# Reading a nanobody interface through its mutants

The target is a leucine-rich repeat domain-containing protein from *Salmonella enterica*: MFDLIKHLNENDIEHTVSDLGNITVTGNLDLRHVSGVDALPDNLTVVGALNLSYTSITNLPDNLTFSSLDLRDTSITNLPDNLTVGEVVFLSRSSTITIPDNFSGTTVFLDA

The starting binder is a nanobody: EVQLVESGGGLVQAGGSLRLSCVASGITLEDRIVAWYRQPPGNERDWVATIYRSSIVYADSVKGRFTVSRDNAKNTLYLQMNSLEPEDTATYYCWDFYDNIWGQGTLVTVSS

Backbone model:
Amino acid sequence: MFDLIKHLNENDIEHTVSDLGNITVTGNLDLRHVSGVDALPDNLTVVGALNLSYTSITNLPDNLTFSSLDLRDTSITNLPDNLTVGEVVFLSRSSTITIPDNFSGTTVFLDA
Amino acid sequence: EVQLVESGGGLVQAGGSLRLSCVASGITLEDRIVAWYRQPPGNERDWVATIYRSSIVYADSVKGRFTVSRDNAKNTLYLQMNSLEPEDTATYYCWDFYDNIWGQGTLVTVSS
């Protein structure tokens, strides 16, 4: 399983860990070129942009928070109904992803 | 330093046209997801359009009236706004996904 804390520490990416073990990345988190990103921890907050494009991730964690998210060219088939979205989620135009009925964010479908 | 600078806003009569510009430095717009947003007075920021390479996507409220283009030699993004309505009154912002950078905004006022 992908070890997010190890990645953050090794790359000097600013973050905090709450008393309950929940991780907050205080800026942007770019995982596009990181090998082995198959999962992220529940209750993750990324204050800025979260780039998961071209990763092996198949499911988003519960209670994920971000300003913007790039999911292009992933195997994600569903957006969870418990996301907290500041602005937007970018998706591949070819995606057949299921969007929850009560999704409050903007989805934008882009070509490659 | 990454910087986005909008210009071209002003006062225009309903039915008129304006062309906004967003000049970028420190990044190359062609290789990035870049967007126009707008914030009406006293309201939340609304997505207007996104461009990534040759892919351009518009909000339903502006389709057919607004056109995005990019001049790669000038590293400048344009928003051509036609058939303007009072509801288009807002501060218009250029935004870069990867660095989560916003411009300072340019005010468009559409009078009836």

The site lies across the target's strands and adjoining loops. Its nonpolar residues include Ala49, Val88, Phe90, Val108 and Leu110, and its charged ones include Arg72, Glu87, Arg93 and Asp111. Numbering is sequential along each chain, with no antibody scheme applied.

All structures and binding effects here are predicted by computation, not measured. Each mutant is built from and compared with the reference, the best design so far.

## Serine 55 to arginine

Binder Ser55, in CDR2, hydrogen-bonds to target Arg93 and the backbone of target Asp111. Which way would arginine move predicted binding?

Sharply downward. The mutant cannot be placed reliably on the target. A long, positive side chain is probably unwelcome beside target Arg93.

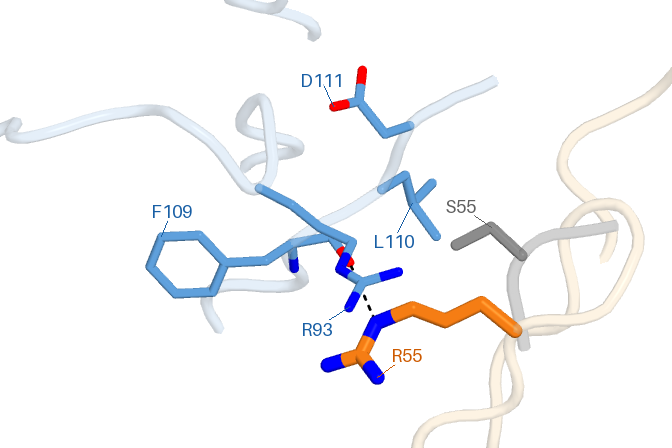
Serine 55 to arginine near target Arg93 and Asp111, with the old side chain gray, the new one orange and target residues blue. The close-ups each come from a single predicted structure, whose polar contacts are dashed; only those that persist from model to model count as bonds in the text.

## Serine 55 to aspartate

Binder Ser55 again starts with those hydrogen bonds. Is predicted binding enhanced by aspartate?

Yes, and this mutant becomes the reference. Asp55 forms a salt bridge with target Arg93, keeps the backbone hydrogen bond and meets target Leu110. The charge pairing apparently outweighs repulsion from nearby target Asp111.

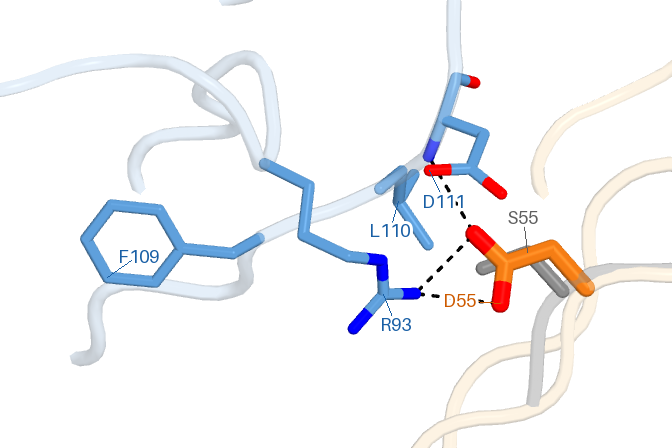
Serine 55 to aspartate, with target Arg93, Leu110 and Asp111.

## Threonine 50 to leucine

Binder Thr50, in CDR2, rests against target Val108 and Leu110. Does leucine improve the modelled fit?

No, predicted binding worsens greatly. Leu50 keeps target Leu110 but trades Val108 for Phe90. Even on this nonpolar patch, a larger side chain may not fit.

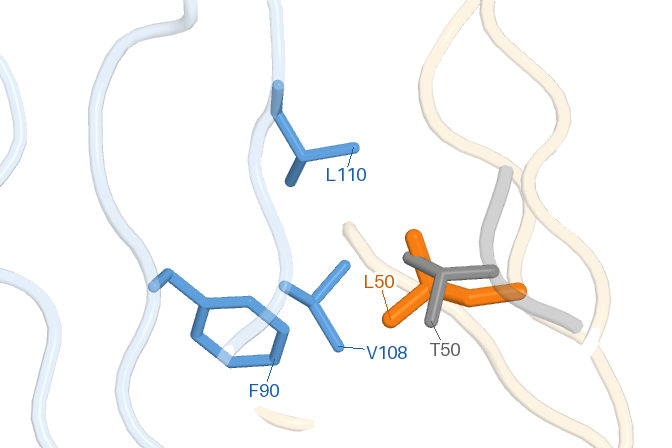
Threonine 50 to leucine, with target Phe90, Val108 and Leu110.

## Arginine 53 to valine and valine 57 to tyrosine

In CDR2, binder Arg53 grazes target Ala112, and binder Val57 leans on target Val108. Is the double mutant expected at least to match the reference?

No, it falls far short, with no dependable binding arrangement. Tyrosine may crowd the interface, but the two mutations cannot be separated here.

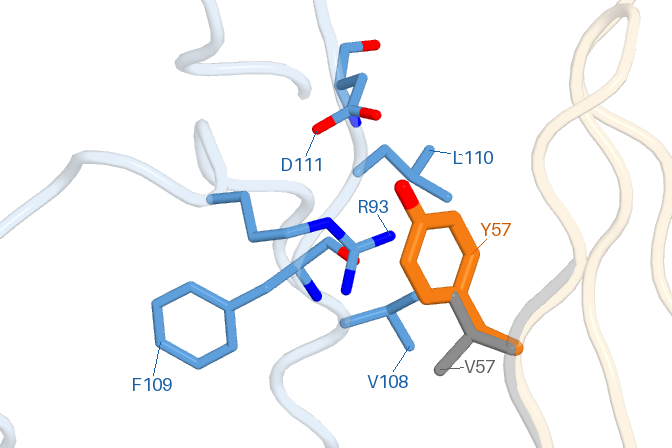
Valine 57 to tyrosine, laid onto the reference pose near target Arg93 and Val108.

## Tyrosine 98 to aspartate

In the reference, CDR3's Tyr98 only brushes target Asn28, Arg32, Asn51 and Arg72. Is aspartate predicted to be favourable or unfavourable?

Favourable, and it is carried forward. Asp98 makes just faint contact with target Asn28 and Asn51, which does not explain the gain. Negative charge may suit the neighbouring target arginines.

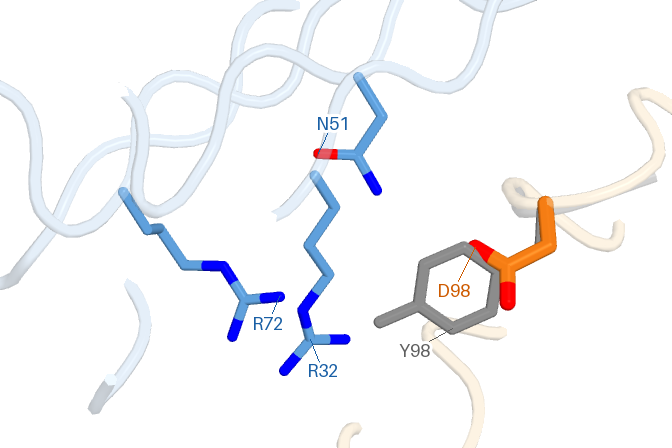
Tyrosine 98 to aspartate, with target Arg32, Asn51 and Arg72.

## Threonine 50 to leucine and asparagine 100 to leucine

Binder Thr50 meets target Val108 and Leu110, while Asn100, in CDR3, skims target Asn28, Gly48, Ala49 and Ser67. Is predicted binding better with both replaced?

It is much worse. The nanobody shifts, putting Leu50 against target Phe90 and Leu100 against target Asn28 and Asp30. Binder Asp98 gains a salt bridge to target Arg32, but binder Arg45 loses its bridge to Glu87, and binder Trp47 and Trp95 each lose a contact. Leu50 was already costly alone, so Leu100's share is unclear.

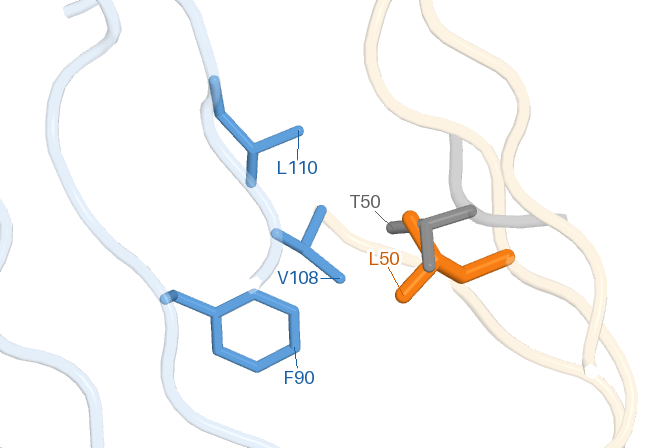
Threonine 50 to leucine, with target Phe90, Val108 and Leu110.

## Valine 57 to threonine

Binder Val57 touches target Val108. In what direction, if any, would threonine move predicted binding?

It stays about level, so the reference stands. The similarly shaped Thr57 keeps that contact and adds hydrogen bonds to target Arg93 and the Phe109 backbone. These may only repay the cost of taking its hydroxyl out of water.

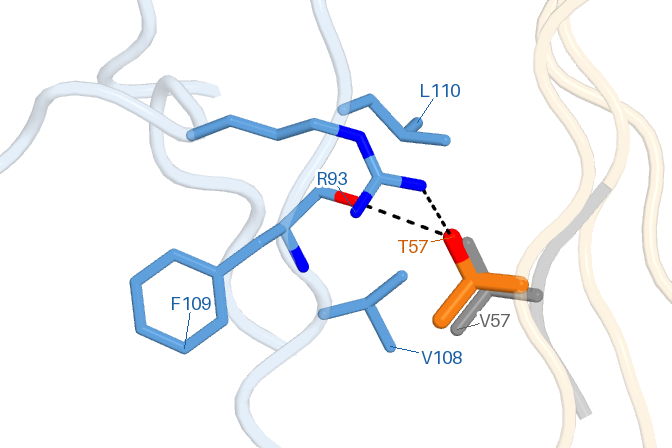
Valine 57 to threonine, with target Arg93, Val108 and Phe109.

## Threonine 50 to isoleucine and asparagine 100 to methionine

Binder Thr50 sits on target Val108 and Leu110, and binder Asn100 lies lightly beside target Gly48. Does this pair enhance predicted binding?

No, it is greatly diminished. The pose shifts: Ile50 reaches only target Phe90, and Met100 meets target Asn28, Asp30 and Ala49. Binder Arg45, Trp47 and Trp95 suffer the same losses as with the leucine pair, despite new polar contacts elsewhere. Added bulk at either position could be responsible.

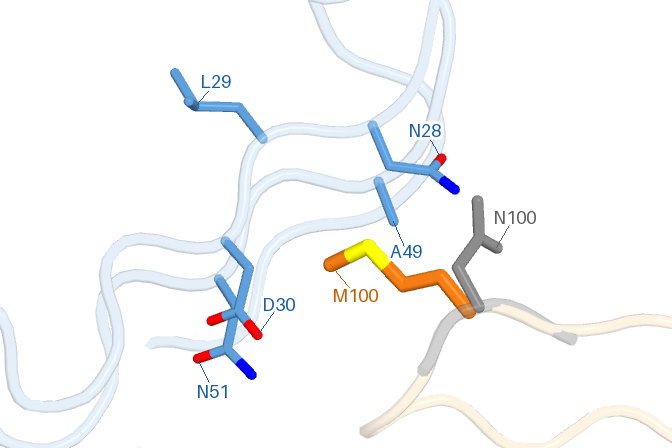
Asparagine 100 to methionine near target Asn28, Asp30 and Ala49, with the reference binder laid onto the new pose.

## Asparagine 100 to leucine

Binder Asn100 has only glancing contacts around target Gly48. Does leucine alone improve modelled complementarity?

No, predicted binding drops steeply. Leu100 presses against target Gly48 and Ala49, and binder Asp98 pairs with target Arg32. However, binder Thr50 loses target Val108 and Leu110, and binder Phe97 loses Asn51. The local gain seems to unseat the centre of the interface.

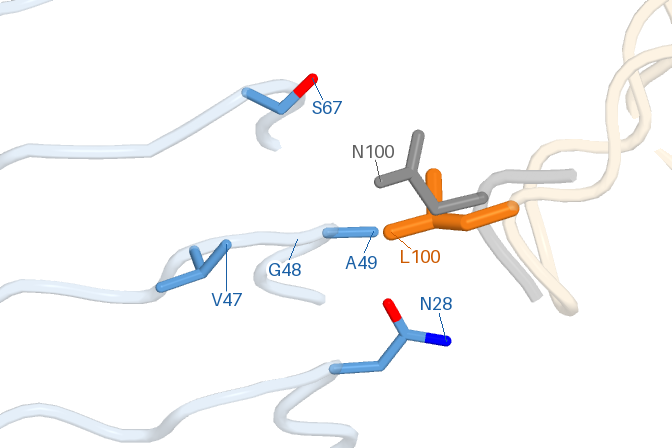
Asparagine 100 to leucine, with target Asn28, Gly48 and Ala49.

## Valine 34 to threonine and aspartate 99 to leucine

Binder Val34, in CDR1, has no consistent target contact, while the backbone of CDR3's Asp99 hydrogen-bonds to target Asn28. Is this mutant expected to be at least as good as the reference?

Yes, it surpasses the reference and replaces it. Thr34 still has no regular partner, and Leu99 keeps the backbone bond, which does not require a particular side chain. The contacts leave the gain unexplained, and neither mutation can take sole credit.

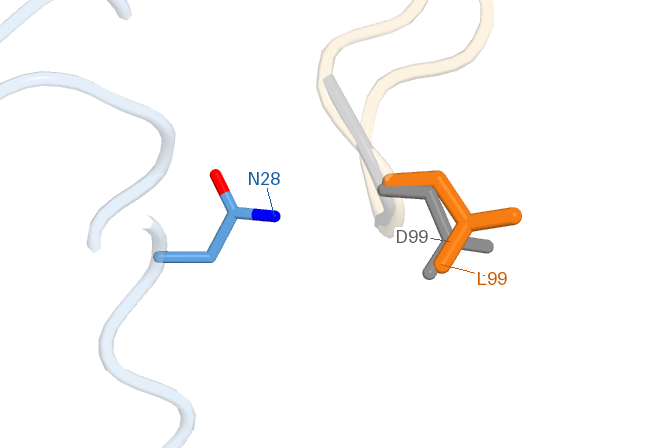
Aspartate 99 to leucine, with target Asn28.

## Asparagine 100 to leucine alongside Thr34 and Leu99

Binder Asn100 now rests on target Gly48. In this setting, is leucine favourable or unfavourable?

It is predicted to be strongly unfavourable, and no trustworthy pose emerges. A second loss in a different background suggests that leucine itself suits this spot poorly.

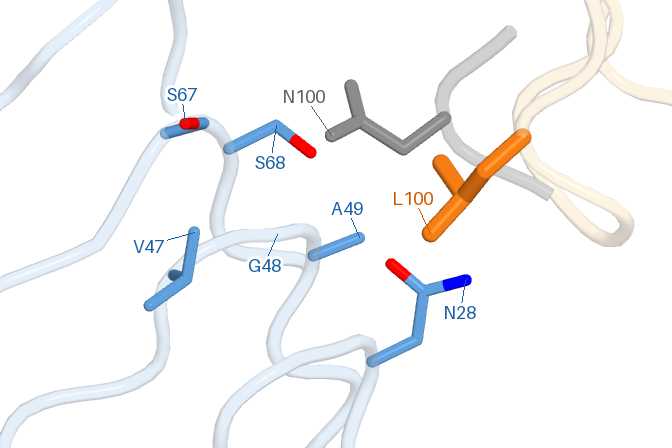
Asparagine 100 to leucine, with target Gly48, Ala49 and Ser67.

## Isoleucine 33 to tyrosine and threonine 50 to valine

Binder Ile33, in CDR1, lies against target Phe90 and Leu110, and binder Thr50 against Val108. Is predicted binding better after both mutations?

No, it is far worse, and the docking is uncertain. Tyrosine adds bulk and valine removes a hydroxyl, so either could disturb the fit.

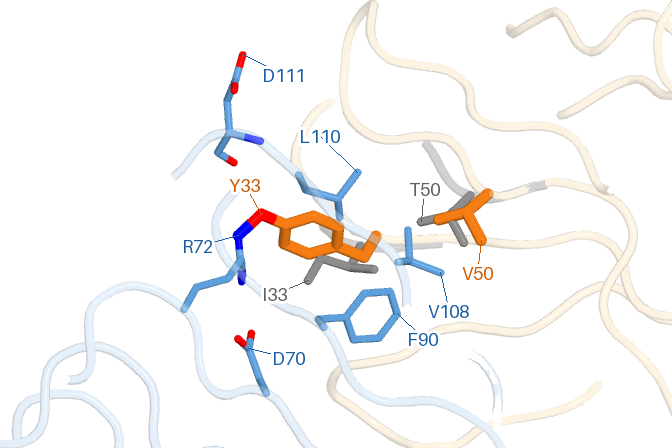
Isoleucine 33 to tyrosine and threonine 50 to valine, with target Phe90, Val108 and Leu110.

## Isoleucine 33 to arginine

Binder Ile33 covers target Phe90 and Leu110. Where would arginine send predicted binding?

Far downward, leaving no convincing model of the complex. A long, charged side chain probably cannot replace compact hydrophobic packing here.

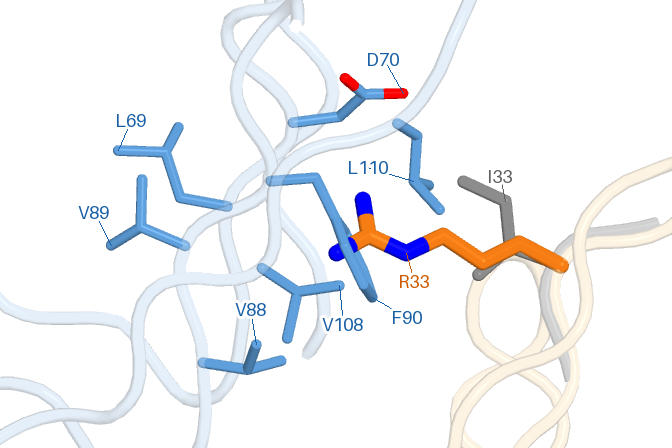
Isoleucine 33 to arginine, laid onto the reference pose near target Phe90 and Leu110.

## Aspartate 55 to arginine and asparagine 100 to serine

Binder Asp55 pairs with target Arg93 and bonds to the Asp111 backbone, while binder Asn100 touches target Gly48. Is predicted binding enhanced in this mutant?

No, it is severely reduced. Neither new residue holds a lasting contact, and binder Trp95 loses target Val88. Charge reversal is a likely cause, given arginine's earlier result here, but serine's effect is not isolated.

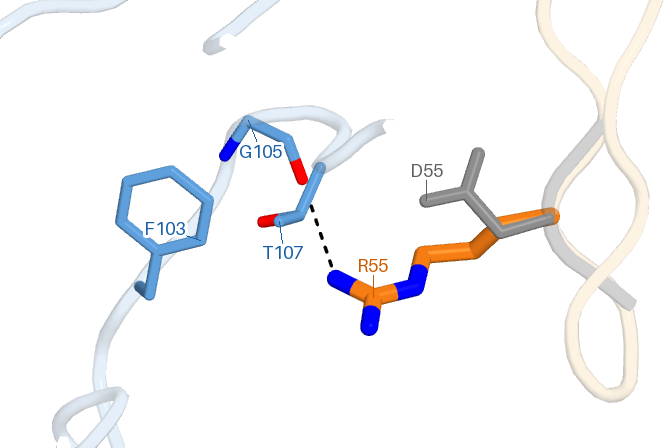
Aspartate 55 to arginine near target Phe103, Gly105 and Thr107, with the reference binder laid onto the new pose.

## Aspartate 55 to serine

Binder Asp55 is attracted to target Arg93 but also sits near the like-charged target Asp111. Does restoring serine improve the modelled match?

No, predicted binding worsens. Ser55 keeps the hydrogen bond to the target Asp111 backbone but loses the salt bridge, supporting the inference that the charge pair helps.

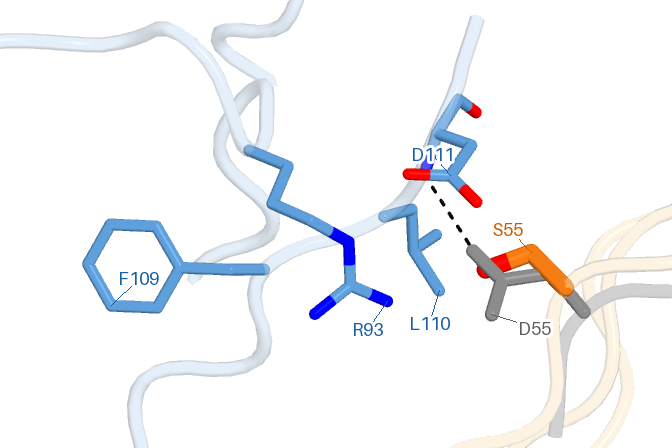
Aspartate 55 to serine, with target Arg93 and Asp111.

## Valine 57 to phenylalanine

Binder Val57 contacts target Val108. Is phenylalanine expected to equal or beat the reference?

No, it falls well below. Phe57 spreads across target Arg93, Val108, Phe109 and Leu110, so contact alone does not explain the loss. With threonine tolerated and the tyrosine-containing mutant also poor, size is a plausible cause.

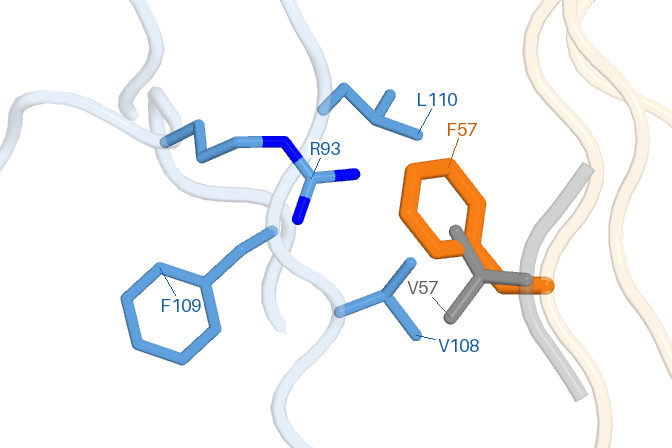
Valine 57 to phenylalanine, with target Arg93, Val108, Phe109 and Leu110.

## The resulting design

The best design carries serine 55 to aspartate, tyrosine 98 to aspartate, valine 34 to threonine and aspartate 99 to leucine. Its interface is modelled with confidence, and it is predicted to bind far better than the start.

Its sequence is: EVQLVESGGGLVQAGGSLRLSCVASGITLEDRITAWYRQPPGNERDWVATIYRSDIVYADSVKGRFTVSRDNAKNTLYLQMNSLEPEDTATYYCWDFDLNIWGQGTLVTVSS

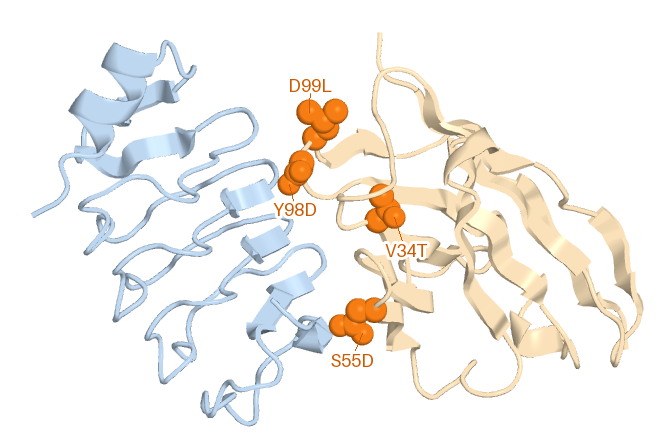
The final complex, with the target pale blue, the binder pale orange and side chains that differ from the start as orange spheres.

## What this target wants

The predictions favour a closely fitted, largely nonpolar centre. Binder Ile33 covers target Phe90 and Leu110, while binder Trp47, Thr50 and Val57 gather around target Val108. Binder Trp95 meets target Ser68, Val88 and Phe90, and binder Phe97 reaches from target Ala49 to Phe90. Those binder aromatics were never mutated, so their importance is inferred from contacts, as is that of binder Arg45's salt bridge to target Glu87.

On the binder, the models prefer aspartate at 55, facing target Arg93, and aspartate over tyrosine at 98. They favour keeping isoleucine at 33, threonine at 50, a small branched residue at 57 and asparagine at 100. Thr34 and Leu99 are supported only as a pair.

The predictions argue against arginine at binder positions 33 and 55, leucine at 50 and 100, and an aromatic ring at 57. On this surface, extra contacts often come with weaker predicted binding, especially when existing ones are displaced.